# An antibody interface with a NifU family protein

## The starting complex

The starting design is an antibody Fv that sits across the strands of a NifU family protein from Eubacteriales, its third heavy-chain loop reaching toward an adjoining helix. The target sequence may represent a single domain. All structures and effects on binding described here come from computation, with no experiment behind them.

Target: MTDKVSAVIERIRPLLQKEGKDLRLVDVNDQGIVLVRLEGDCKKCPVSAATLKLVVENLLTKEIEGINKVIGI

Starting design: VH: QVHLVQSGAEVKEPGSSVTVSCKASGGTFGNAYVSWVRQAPGQGLEWMGGIFPKDGMTTSAQRFQGRVTFTADESTTTVYMDLSSLRSDDTAVYYCARGPDDDDDDGSSVYDLYFESWGQGTLVTVSS VL: EIVMTQSPATLSLSSGERATLSCRASRSVNDDLAWYQQKPGQAPRLLIYDASNRATGFSARFAGSGSGTEFTLTISSLQSEDSAIYYCQQYKYFPPLTFGQGTKVEIK

Computed backbone of the complex, before any changes:
């Protein structure tokens, strides 16, 4: 599961990097919760929350069975 | 302001386990990371791990993996730390510490991992 | 793991002097740095977050600065109630979260 999550995250990173942002996988637990670090100018603003939900979480849950939620730190 | 109240001091034998509770009041349970930080007598602060209570996801420092467990009980707004296989160098004050609220109501959460609120500390003494 | 190194270990100054405490990270932590004040027999208390934002309840005499690997806490006019141990903590890299070893501030 961690290898599949990591592979999806590596596909997302170039798109974020073009906007001065980045994403790092921190952990995946047995409950399908993914912990990531958002990097960039405004990690706690509404744009960052939207990126987690609409891009990262949606893609991970769509492509990987058993993934349920993404938490950013 | 969230207020954190911890369980009382404990005296334990080597090889036993301890559970320290941390009850939150005056705030919203589950909206912040709750961490455990210990301080041996005369020493600095050591991060042990913690829990995201909304989701139940836990983290721990590598040196405690296998003998520390973090749990949360939403109905009592309490988090717990269980430390097993106690030895004399586990003698310390154990603090629970809570980060700022994520303030997210739609299930997406971004947390900061600095600690706005601290419990009063729980002295755990492991006899040598 | 990110090592946080504070200096000096002890800072002894007279009342009214300017105290300067340093915190160095082994890798850049951007602005993800907090400072805590701990008085004897008490829990730590958040003083500074995000490198330079002062927590509620602390005088403007306390100022945090720096970014990346080098951070400074300044107390512009030291008072007797400022006698405490001060810890820095990074929160960019996790797990683990890491603290500096502390700087003890004493009033002569």
């Amino acid at each position: 599961m961690t290898d599949k999550v990591s592979a999806v995250i590596e596909r997302i990173r170039p798109l974020l990097q073009k906007e001065g942002k980045d994403l790092r996988l921190v952990d995946v637990n047995d409950q399908g919760i993914v912990l990531v670090r958002l990097e960039g100018d405004c990690k706690k603003c509404p744009v960052s929350a939207a990126t987690l939900k609409l891009v990262v979480e949606n893609l991970l849950t769509k492509e990987i069975e058993g993934i349920n939620k993404v938490i950013g730190i | 302001q969230v207020h954190l109240v911890q369980s009382g001091a404990e005296v334990k034998e080597p090889g036993s386990s301890v559970t320290v509770s941390c009850k939150a009041s005056g705030g919203t349970f589950g909206n912040a990371y709750v961490s455990w930080v210990r301080q041996a007598p005369g020493q600095g602060l050591e991060w042990m791990g913690g829990i995201f209570p909304k989701d139940g996801m836990t983290t721990s420092a590598q040196r405690f993996q296998g003998r520390v467990t973090f749990t949360a009980d939403e109905s009592t707004t309490t988090v717990y730390m269980d430390l097993s296989s106690l030895r004399s160098d586990d003698t310390a004050v154990y603090y629970c510490a809570r980060g700022p609220d994520d303030d997210d109501d739609d299930g997406s959460s971004v947390y900061d991992l600095y600690f706005e609120s601290w419990g009063q500390g729980t002295l755990v003494t492991v006899s040598s | 793991e990110i090592v946080m190194t504070q200096s000096p270990a002890t800072l002894s100054l007279s009342s009214g002097e300017r105290a300067t405490l340093s915190c160095r990270a082994s890798r850049s932590v951007n602005d993800d740095l907090a400072w805590y004040q701990q008085k004897p027999g008490q829990a730590p208390r958040l003083l500074i977050y995000d490198a330079s934002n002062r927590a509620t309840g602390f005088s403007a005499r306390f100022a945090g600065s720096g970014s990346g690997t080098e951070f400074t806490l300044t107390i512009s006019s030291l008072q007797s109630e400022d006698s405490a141990i001060y810890y820095c903590q990074q929160y960019k890299y996790f797990p683990p979260l890491t603290f500096g070893q502390g700087t003890k501030v004493e009033i002569k």

Numbering is sequential along each chain. H: and L: mark the antibody's heavy and light chains, and unprefixed residues belong to the target.

In CDR-H2, H:Phe52 and H:Met57 cover a largely nonpolar patch around Ile33, Leu35, Ile71 and Ile73, while H:Asp55 forms a salt bridge with Lys69. CDR-H3 makes backbone hydrogen bonds with Gly72 and sets H:Asp112 against Lys43 and Lys44. The light chain meets Arg24 and Arg37. Each round modifies the best design so far, the incumbent, and is judged against it.

## The strand face and adjoining helix

Round 1 combines H:Y111L and L:F94L. H:Tyr111 lies against Ile71 and pairs its backbone with Gly72, while L:Phe94 touches Leu35 and Ile73. A large loss of affinity is predicted, and the starting design stays. The variant cannot be placed reliably on the target, so no contacts are available to explain the result.

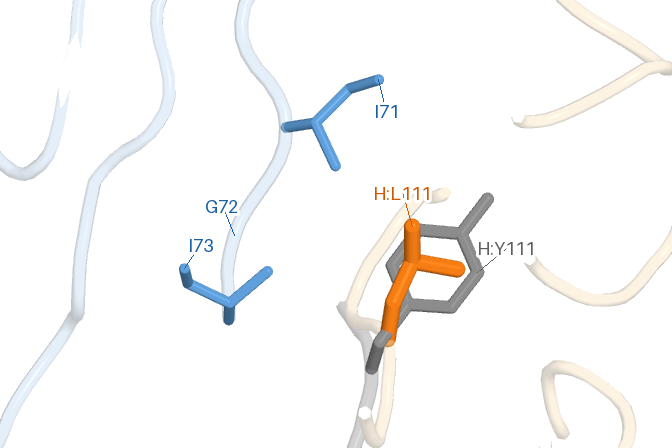
H:Y111L near Ile71, Gly72 and Ile73, with the old side chain gray, the new one orange and target residues blue. Here and below, any dashes link polar atoms that lie close in one sampled model; only those that persist from model to model count as bonds in the text.

Round 2 introduces H:M57F and H:V110I. The methionine rests on Asp27, Ile33 and Leu35, and the valine only grazes Lys43, Lys44, Leu52 and Gly72. The pair is expected to enhance affinity and is carried forward. H:Phe57 extends to Asn29, and H:Ile110 settles against Lys43, Ser48, Ala49, Leu52 and Gly72. Both plausibly bury more nonpolar surface, though their contributions cannot be separated.

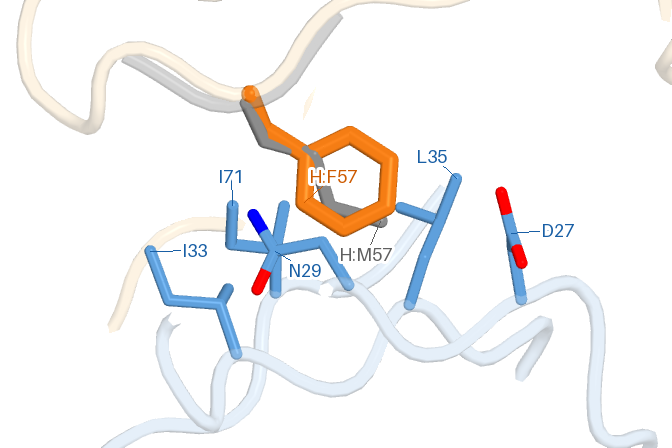
H:M57F beside Asp27, Asn29, Ile33 and Leu35.

Round 3 makes H:S108I, replacing a serine that touches only Ala49. This is predicted to boost binding and joins the incumbent. The isoleucine reaches Ala49, Leu52, Lys53 and Val70, probably filling a nonpolar space between helix and strand that serine is too small and polar to occupy.

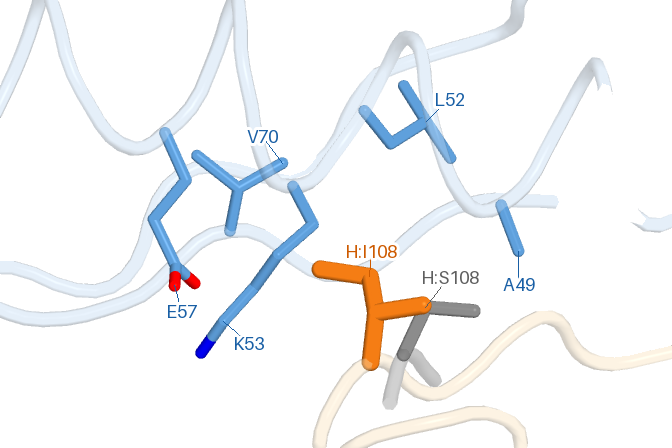
H:S108I among Ala49, Leu52, Lys53 and Val70.

Round 4 pairs H:D55M, at the Lys69 salt bridge, with H:I110K, where isoleucine contacts Lys43, Ala49, Leu52 and Gly72. Affinity is expected to fall sharply, so neither is kept. Methionine still touches Lys69 but cannot pair with its charge, and H:Lys110 retains only Gly72. A positive charge seems ill suited to a nonpolar site bordered by target lysines.

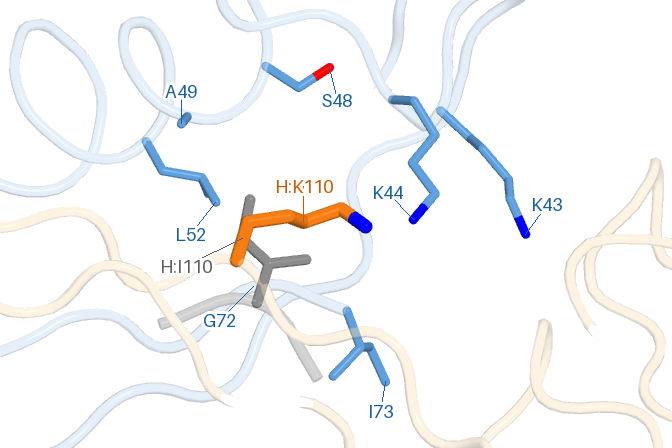
H:I110K with Lys43, Ala49, Leu52 and Gly72.

## CDR-L3 and the central CDR-H3 contacts

Round 5 brings L:K92Y and L:P95W. The lysine's backbone hydrogen-bonds to Arg24, and the proline just brushes Val26. The result is a predicted gain, and both enter the incumbent. L:Tyr92 keeps the backbone bond, lies against Arg37 and hydrogen-bonds to Glu39, while L:Trp95 bonds to Asp27 and touches Ile73. Aromatic rings bearing polar groups appear to suit this mixed surface, and removing a positive charge near the arginines may also contribute.

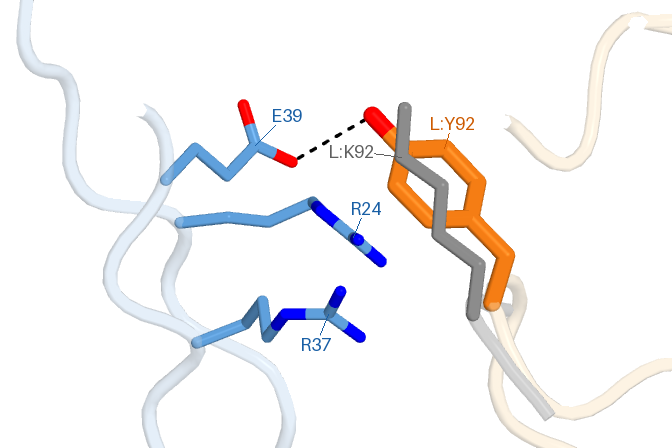
L:K92Y near Arg24, Arg37 and Glu39.

Round 6 tests L:F94L alone, with the phenylalanine now touching Val26 and Ile73. Predicted binding is essentially unchanged, and the incumbent stands. Leucine reaches the same residues, so a ring seems dispensable here. This points toward H:Y111L as the cause of the round 1 loss, although the background has since changed.

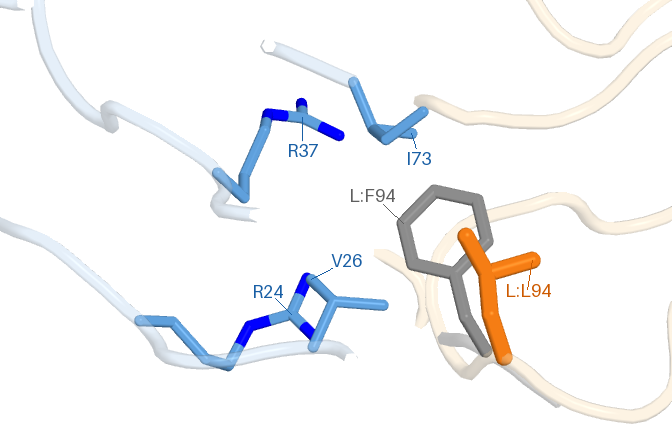
L:F94L beside Val26 and Ile73.

Round 7 combines H:Y111I and L:W95N. The tyrosine contacts Ile71 and Ile73 and has backbone hydrogen bonds involving Lys43 and Gly72; the tryptophan spans Asp27 and Ile73. The pair is predicted to diminish binding greatly and is discarded. H:Ile111 keeps only Ile71 and Gly72, and L:Asn95 finds no stable partner. Withdrawing both rings from Ile73 is a likely cause.

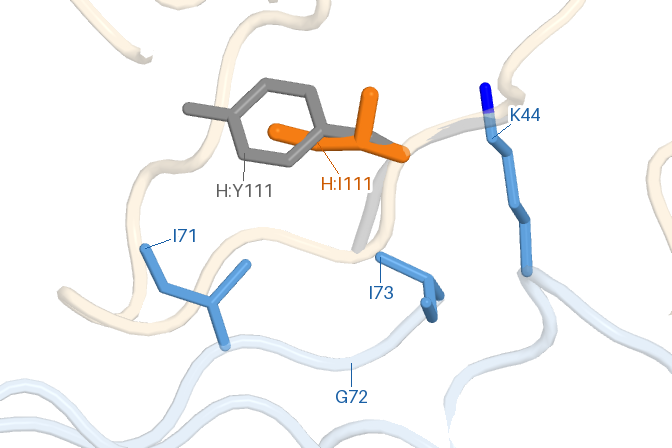
H:Y111I alongside Ile71, Gly72 and Ile73.

Round 8 applies H:I108R and H:I110Q to the isoleucines that share Ala49 and Leu52. It is expected to hurt severely, and both isoleucines stay. The arginine makes no lasting contact, while the glutamine bonds to the Lys43 backbone and keeps Leu52 and Gly72 but leaves Ala49. The new hydrogen bond apparently cannot repay the lost nonpolar burial.

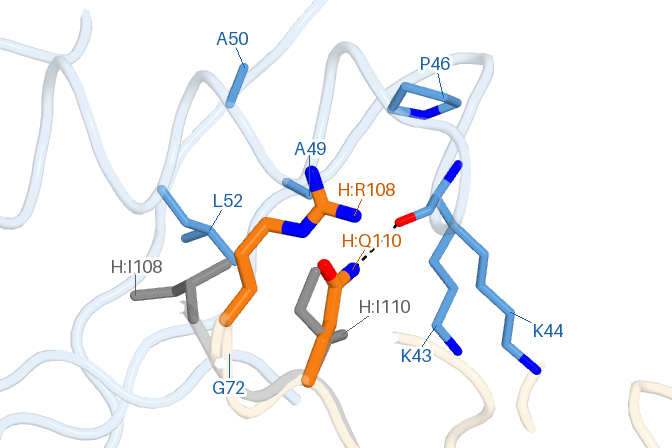
H:I108R and H:I110Q near Lys43, Ala49, Leu52 and Gly72.

## The target's lysines

Round 9 makes H:D55Q and H:D112A, replacing the aspartates paired with Lys69 and with Lys43 and Lys44, respectively. A loss is predicted, leaving the incumbent in place. H:Gln55 touches only Ile71, and H:Ala112 scarcely reaches Lys44. The missing salt bridges are the probable reason, though either site could dominate.

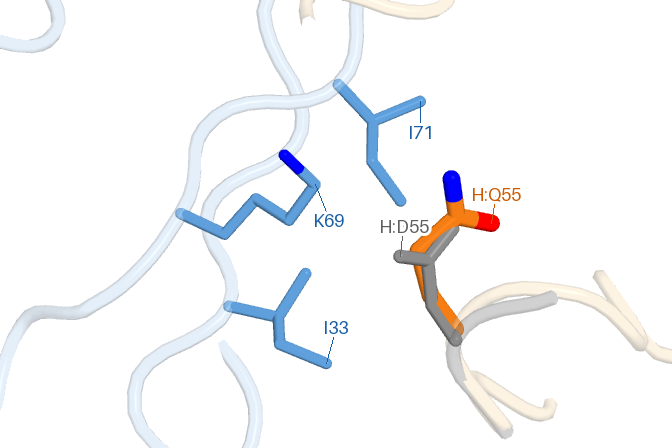
H:D55Q near Ile33, Lys69 and Ile71.

Round 10 changes only the partner of Lys43 and Lys44, through H:D112Q. This is expected to reduce affinity and is not adopted. Glutamine still rests against Lys44 but forms no salt bridge. L:Asp32 and L:Asp50 pair with Lys43 instead without making up the difference, which suggests that the charge is best placed at H:112.

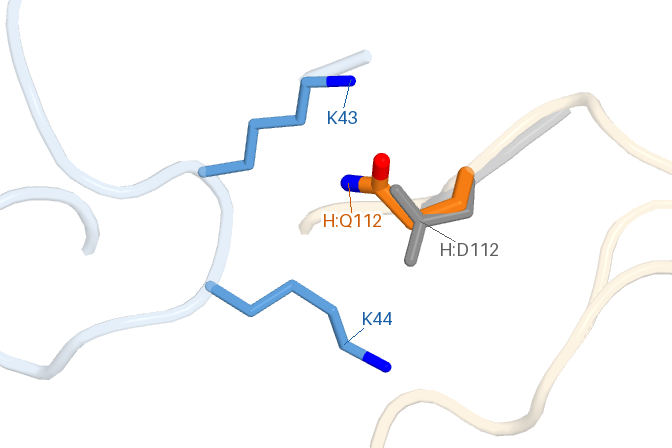
H:D112Q beside Lys43 and Lys44.

## The light-chain edge, the helix and CDR-H2

In round 11, L:Y92L replaces the tyrosine that engages Arg24, Arg37 and Glu39. Binding is predicted to diminish, so tyrosine remains. Leucine preserves only the backbone bond to Arg24, and L:Trp95 also loses Asp27 and Ile73. The tyrosine thus seems both to make useful contacts and to steady its loop.

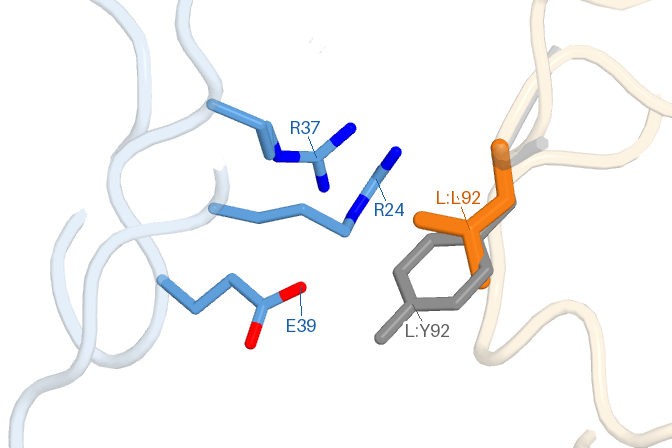
L:Y92L with Arg24, Arg37 and Glu39.

Round 12, H:I108S, restores the original serine where isoleucine now touches Ala49, Leu52, Lys53, Glu57 and Val70. The reversion is expected to hurt and is set aside. Serine again reaches only Ala49, supporting the inference from round 3 that this site favors nonpolar bulk.

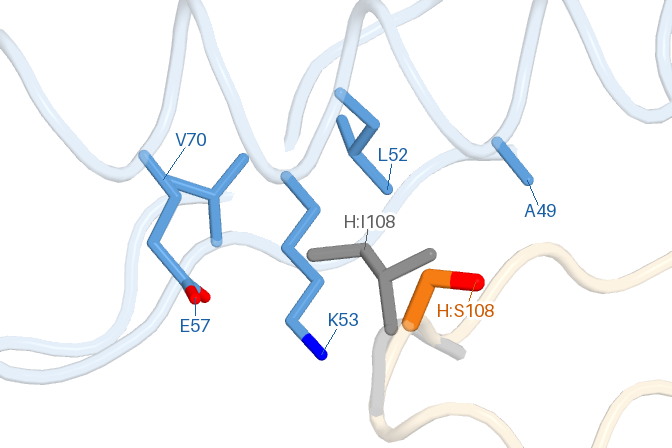
H:I108S among Ala49, Leu52, Lys53 and Val70.

Round 13 couples H:D55L, at the contact with Lys69 and Ile71, to L:Y92D, at the contact with Arg24, Arg37 and Glu39. The predicted loss is large, and neither is retained. H:Leu55 adds Ile33 but gives up the salt bridge; L:Asp92 gains one with Arg37 but loses Glu39. Matching the arginine's charge is apparently insufficient, perhaps because Glu39 repels the new carboxylate.

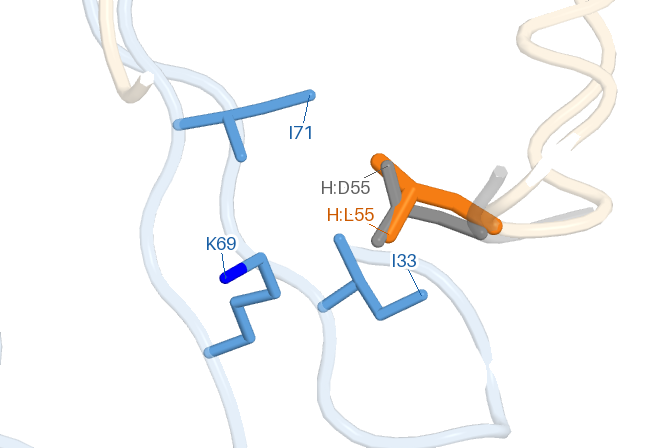
H:D55L near Ile33, Lys69 and Ile71.

Round 14 makes H:D55W and H:F57V. The aspartate pairs with Lys69, and the phenylalanine covers Asp27, Val28, Asn29, Ile33 and Leu35. Together they are expected to reduce affinity, and the incumbent holds. Tryptophan touches Lys69 and Ile71 without a salt bridge, and valine reaches only Ile33. Bulk at H:55 seems not to replace the lost charge and coverage.

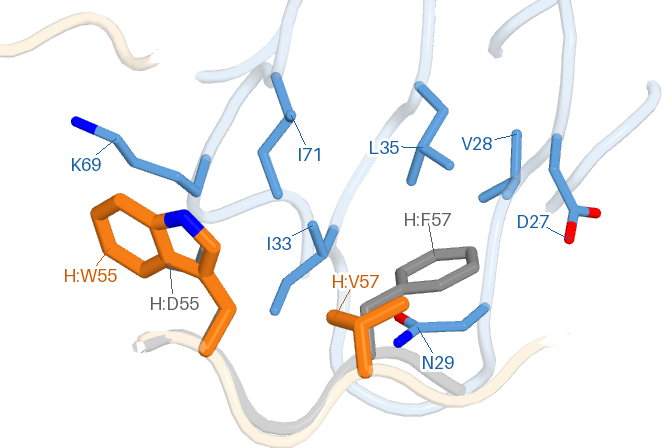
H:D55W and H:F57V over Ile33, Leu35, Lys69 and Ile71.

## The margins of the strand face

Round 15 introduces H:D102F, where aspartate skims Lys44, and H:L113F, where leucine touches Ile73. Binding is predicted to diminish markedly, and both are dropped. H:Phe102 has no persistent contact and H:Phe113 still touches Ile73, so these contacts explain little. Elsewhere, H:Asp101 loses its bond to Lys44 and H:Tyr111 leaves Ile73, possibly reflecting a displaced loop.

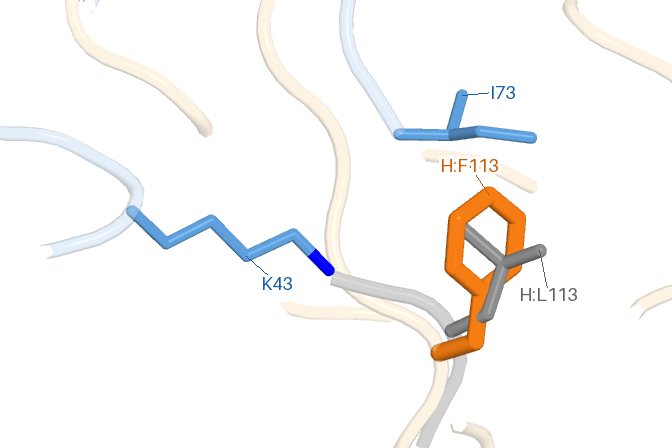
H:L113F with Lys43 and Ile73.

Round 16 combines H:F57Y, on the patch around Ile33 and Leu35, with H:I110D, where isoleucine lies between the lysine loop and Leu52. A large predicted loss follows, and the incumbent is unchanged. H:Tyr57 keeps most of the patch and hydrogen-bonds to Asp27. H:Asp110 abandons its site for a salt bridge with Lys53, making it the likelier cause, though it is not tested alone.

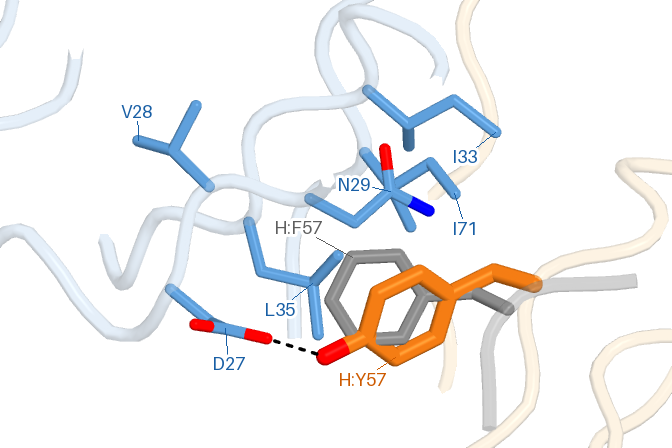
H:F57Y beside Asp27, Asn29, Ile33 and Leu35.

Round 17 pairs H:I108M, where isoleucine spans the helix and Val70, with L:Y92K, where tyrosine engages Arg37 and Glu39. Affinity is expected to drop steeply, so neither advances. Methionine keeps the helix but misses Val70, and lysine retains only the Arg24 backbone bond. Losing the tyrosine probably accounts for part of this, as in round 11.

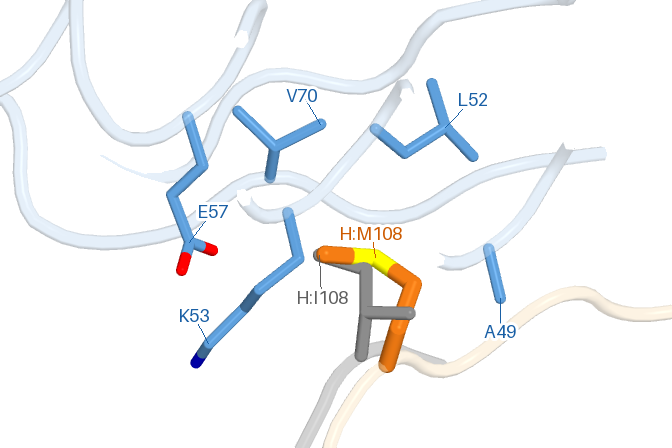
H:I108M among Ala49, Leu52, Lys53 and Val70.

Round 18 makes L:D32Y in CDR-L1, where aspartate forms a salt bridge with Arg37. The substitution is expected to hurt and is not kept. Tyrosine lies against Arg37 and Lys43 but offsets neither charge, suggesting that a carboxylate serves this basic spot better than a ring.

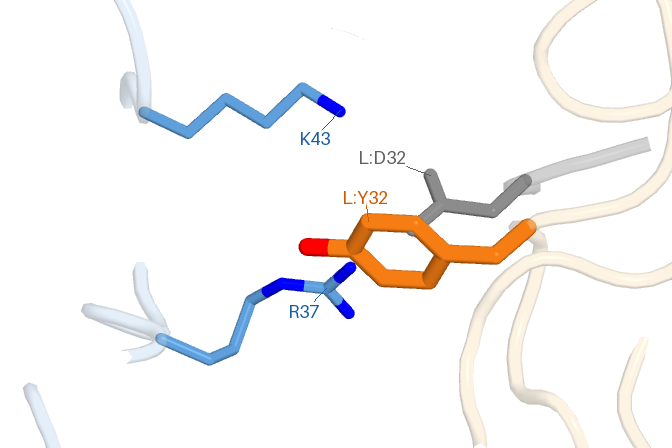
L:D32Y beside Arg37 and Lys43.

## What the target favors

The best design is the incumbent from round 5, carrying H:M57F, H:S108I, H:V110I, L:K92Y and L:P95W. Its interface is modelled with confidence, and it is predicted to bind far better than the starting design.

Final design: VH: QVHLVQSGAEVKEPGSSVTVSCKASGGTFGNAYVSWVRQAPGQGLEWMGGIFPKDGFTTSAQRFQGRVTFTADESTTTVYMDLSSLRSDDTAVYYCARGPDDDDDDGISIYDLYFESWGQGTLVTVSS VL: EIVMTQSPATLSLSSGERATLSCRASRSVNDDLAWYQQKPGQAPRLLIYDASNRATGFSARFAGSGSGTEFTLTISSLQSEDSAIYYCQQYYYFWPLTFGQGTKVEIK

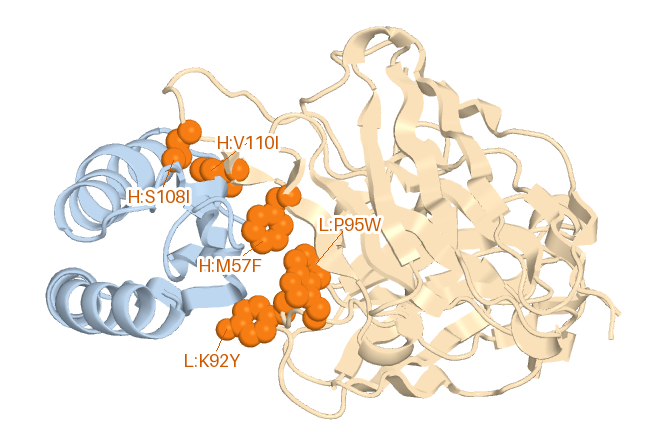
The final complex, with the target pale blue, the binder pale orange and side chains that differ from the start as orange spheres.

The predictions favor nonpolar contacts bordered by well-placed negative charges. Isoleucines at H:108 and H:110 cover Ala49 and Leu52, while H:Phe57, H:Tyr111 and L:Trp95 cover the strand face and Ile73, with CDR-H3 backbone bonds to Gly72 alongside. L:92 prefers a tyrosine that reaches both Arg37 and Glu39, whereas L:94 accepts phenylalanine or leucine. Aspartates are favored at H:112 for Lys43 and Lys44, at L:32 for Arg37, and at H:55 for Lys69.

Single substitutions support the preferences at H:108, H:112, L:32, L:92 and L:94; the rest depend on paired changes. The predictions argue against polar or charged residues at H:108 and H:110, smaller side chains in place of the rings at H:57, H:111, L:92 and L:95, added rings at H:102 and H:113 together, and neutral replacements for the salt-bridging aspartates.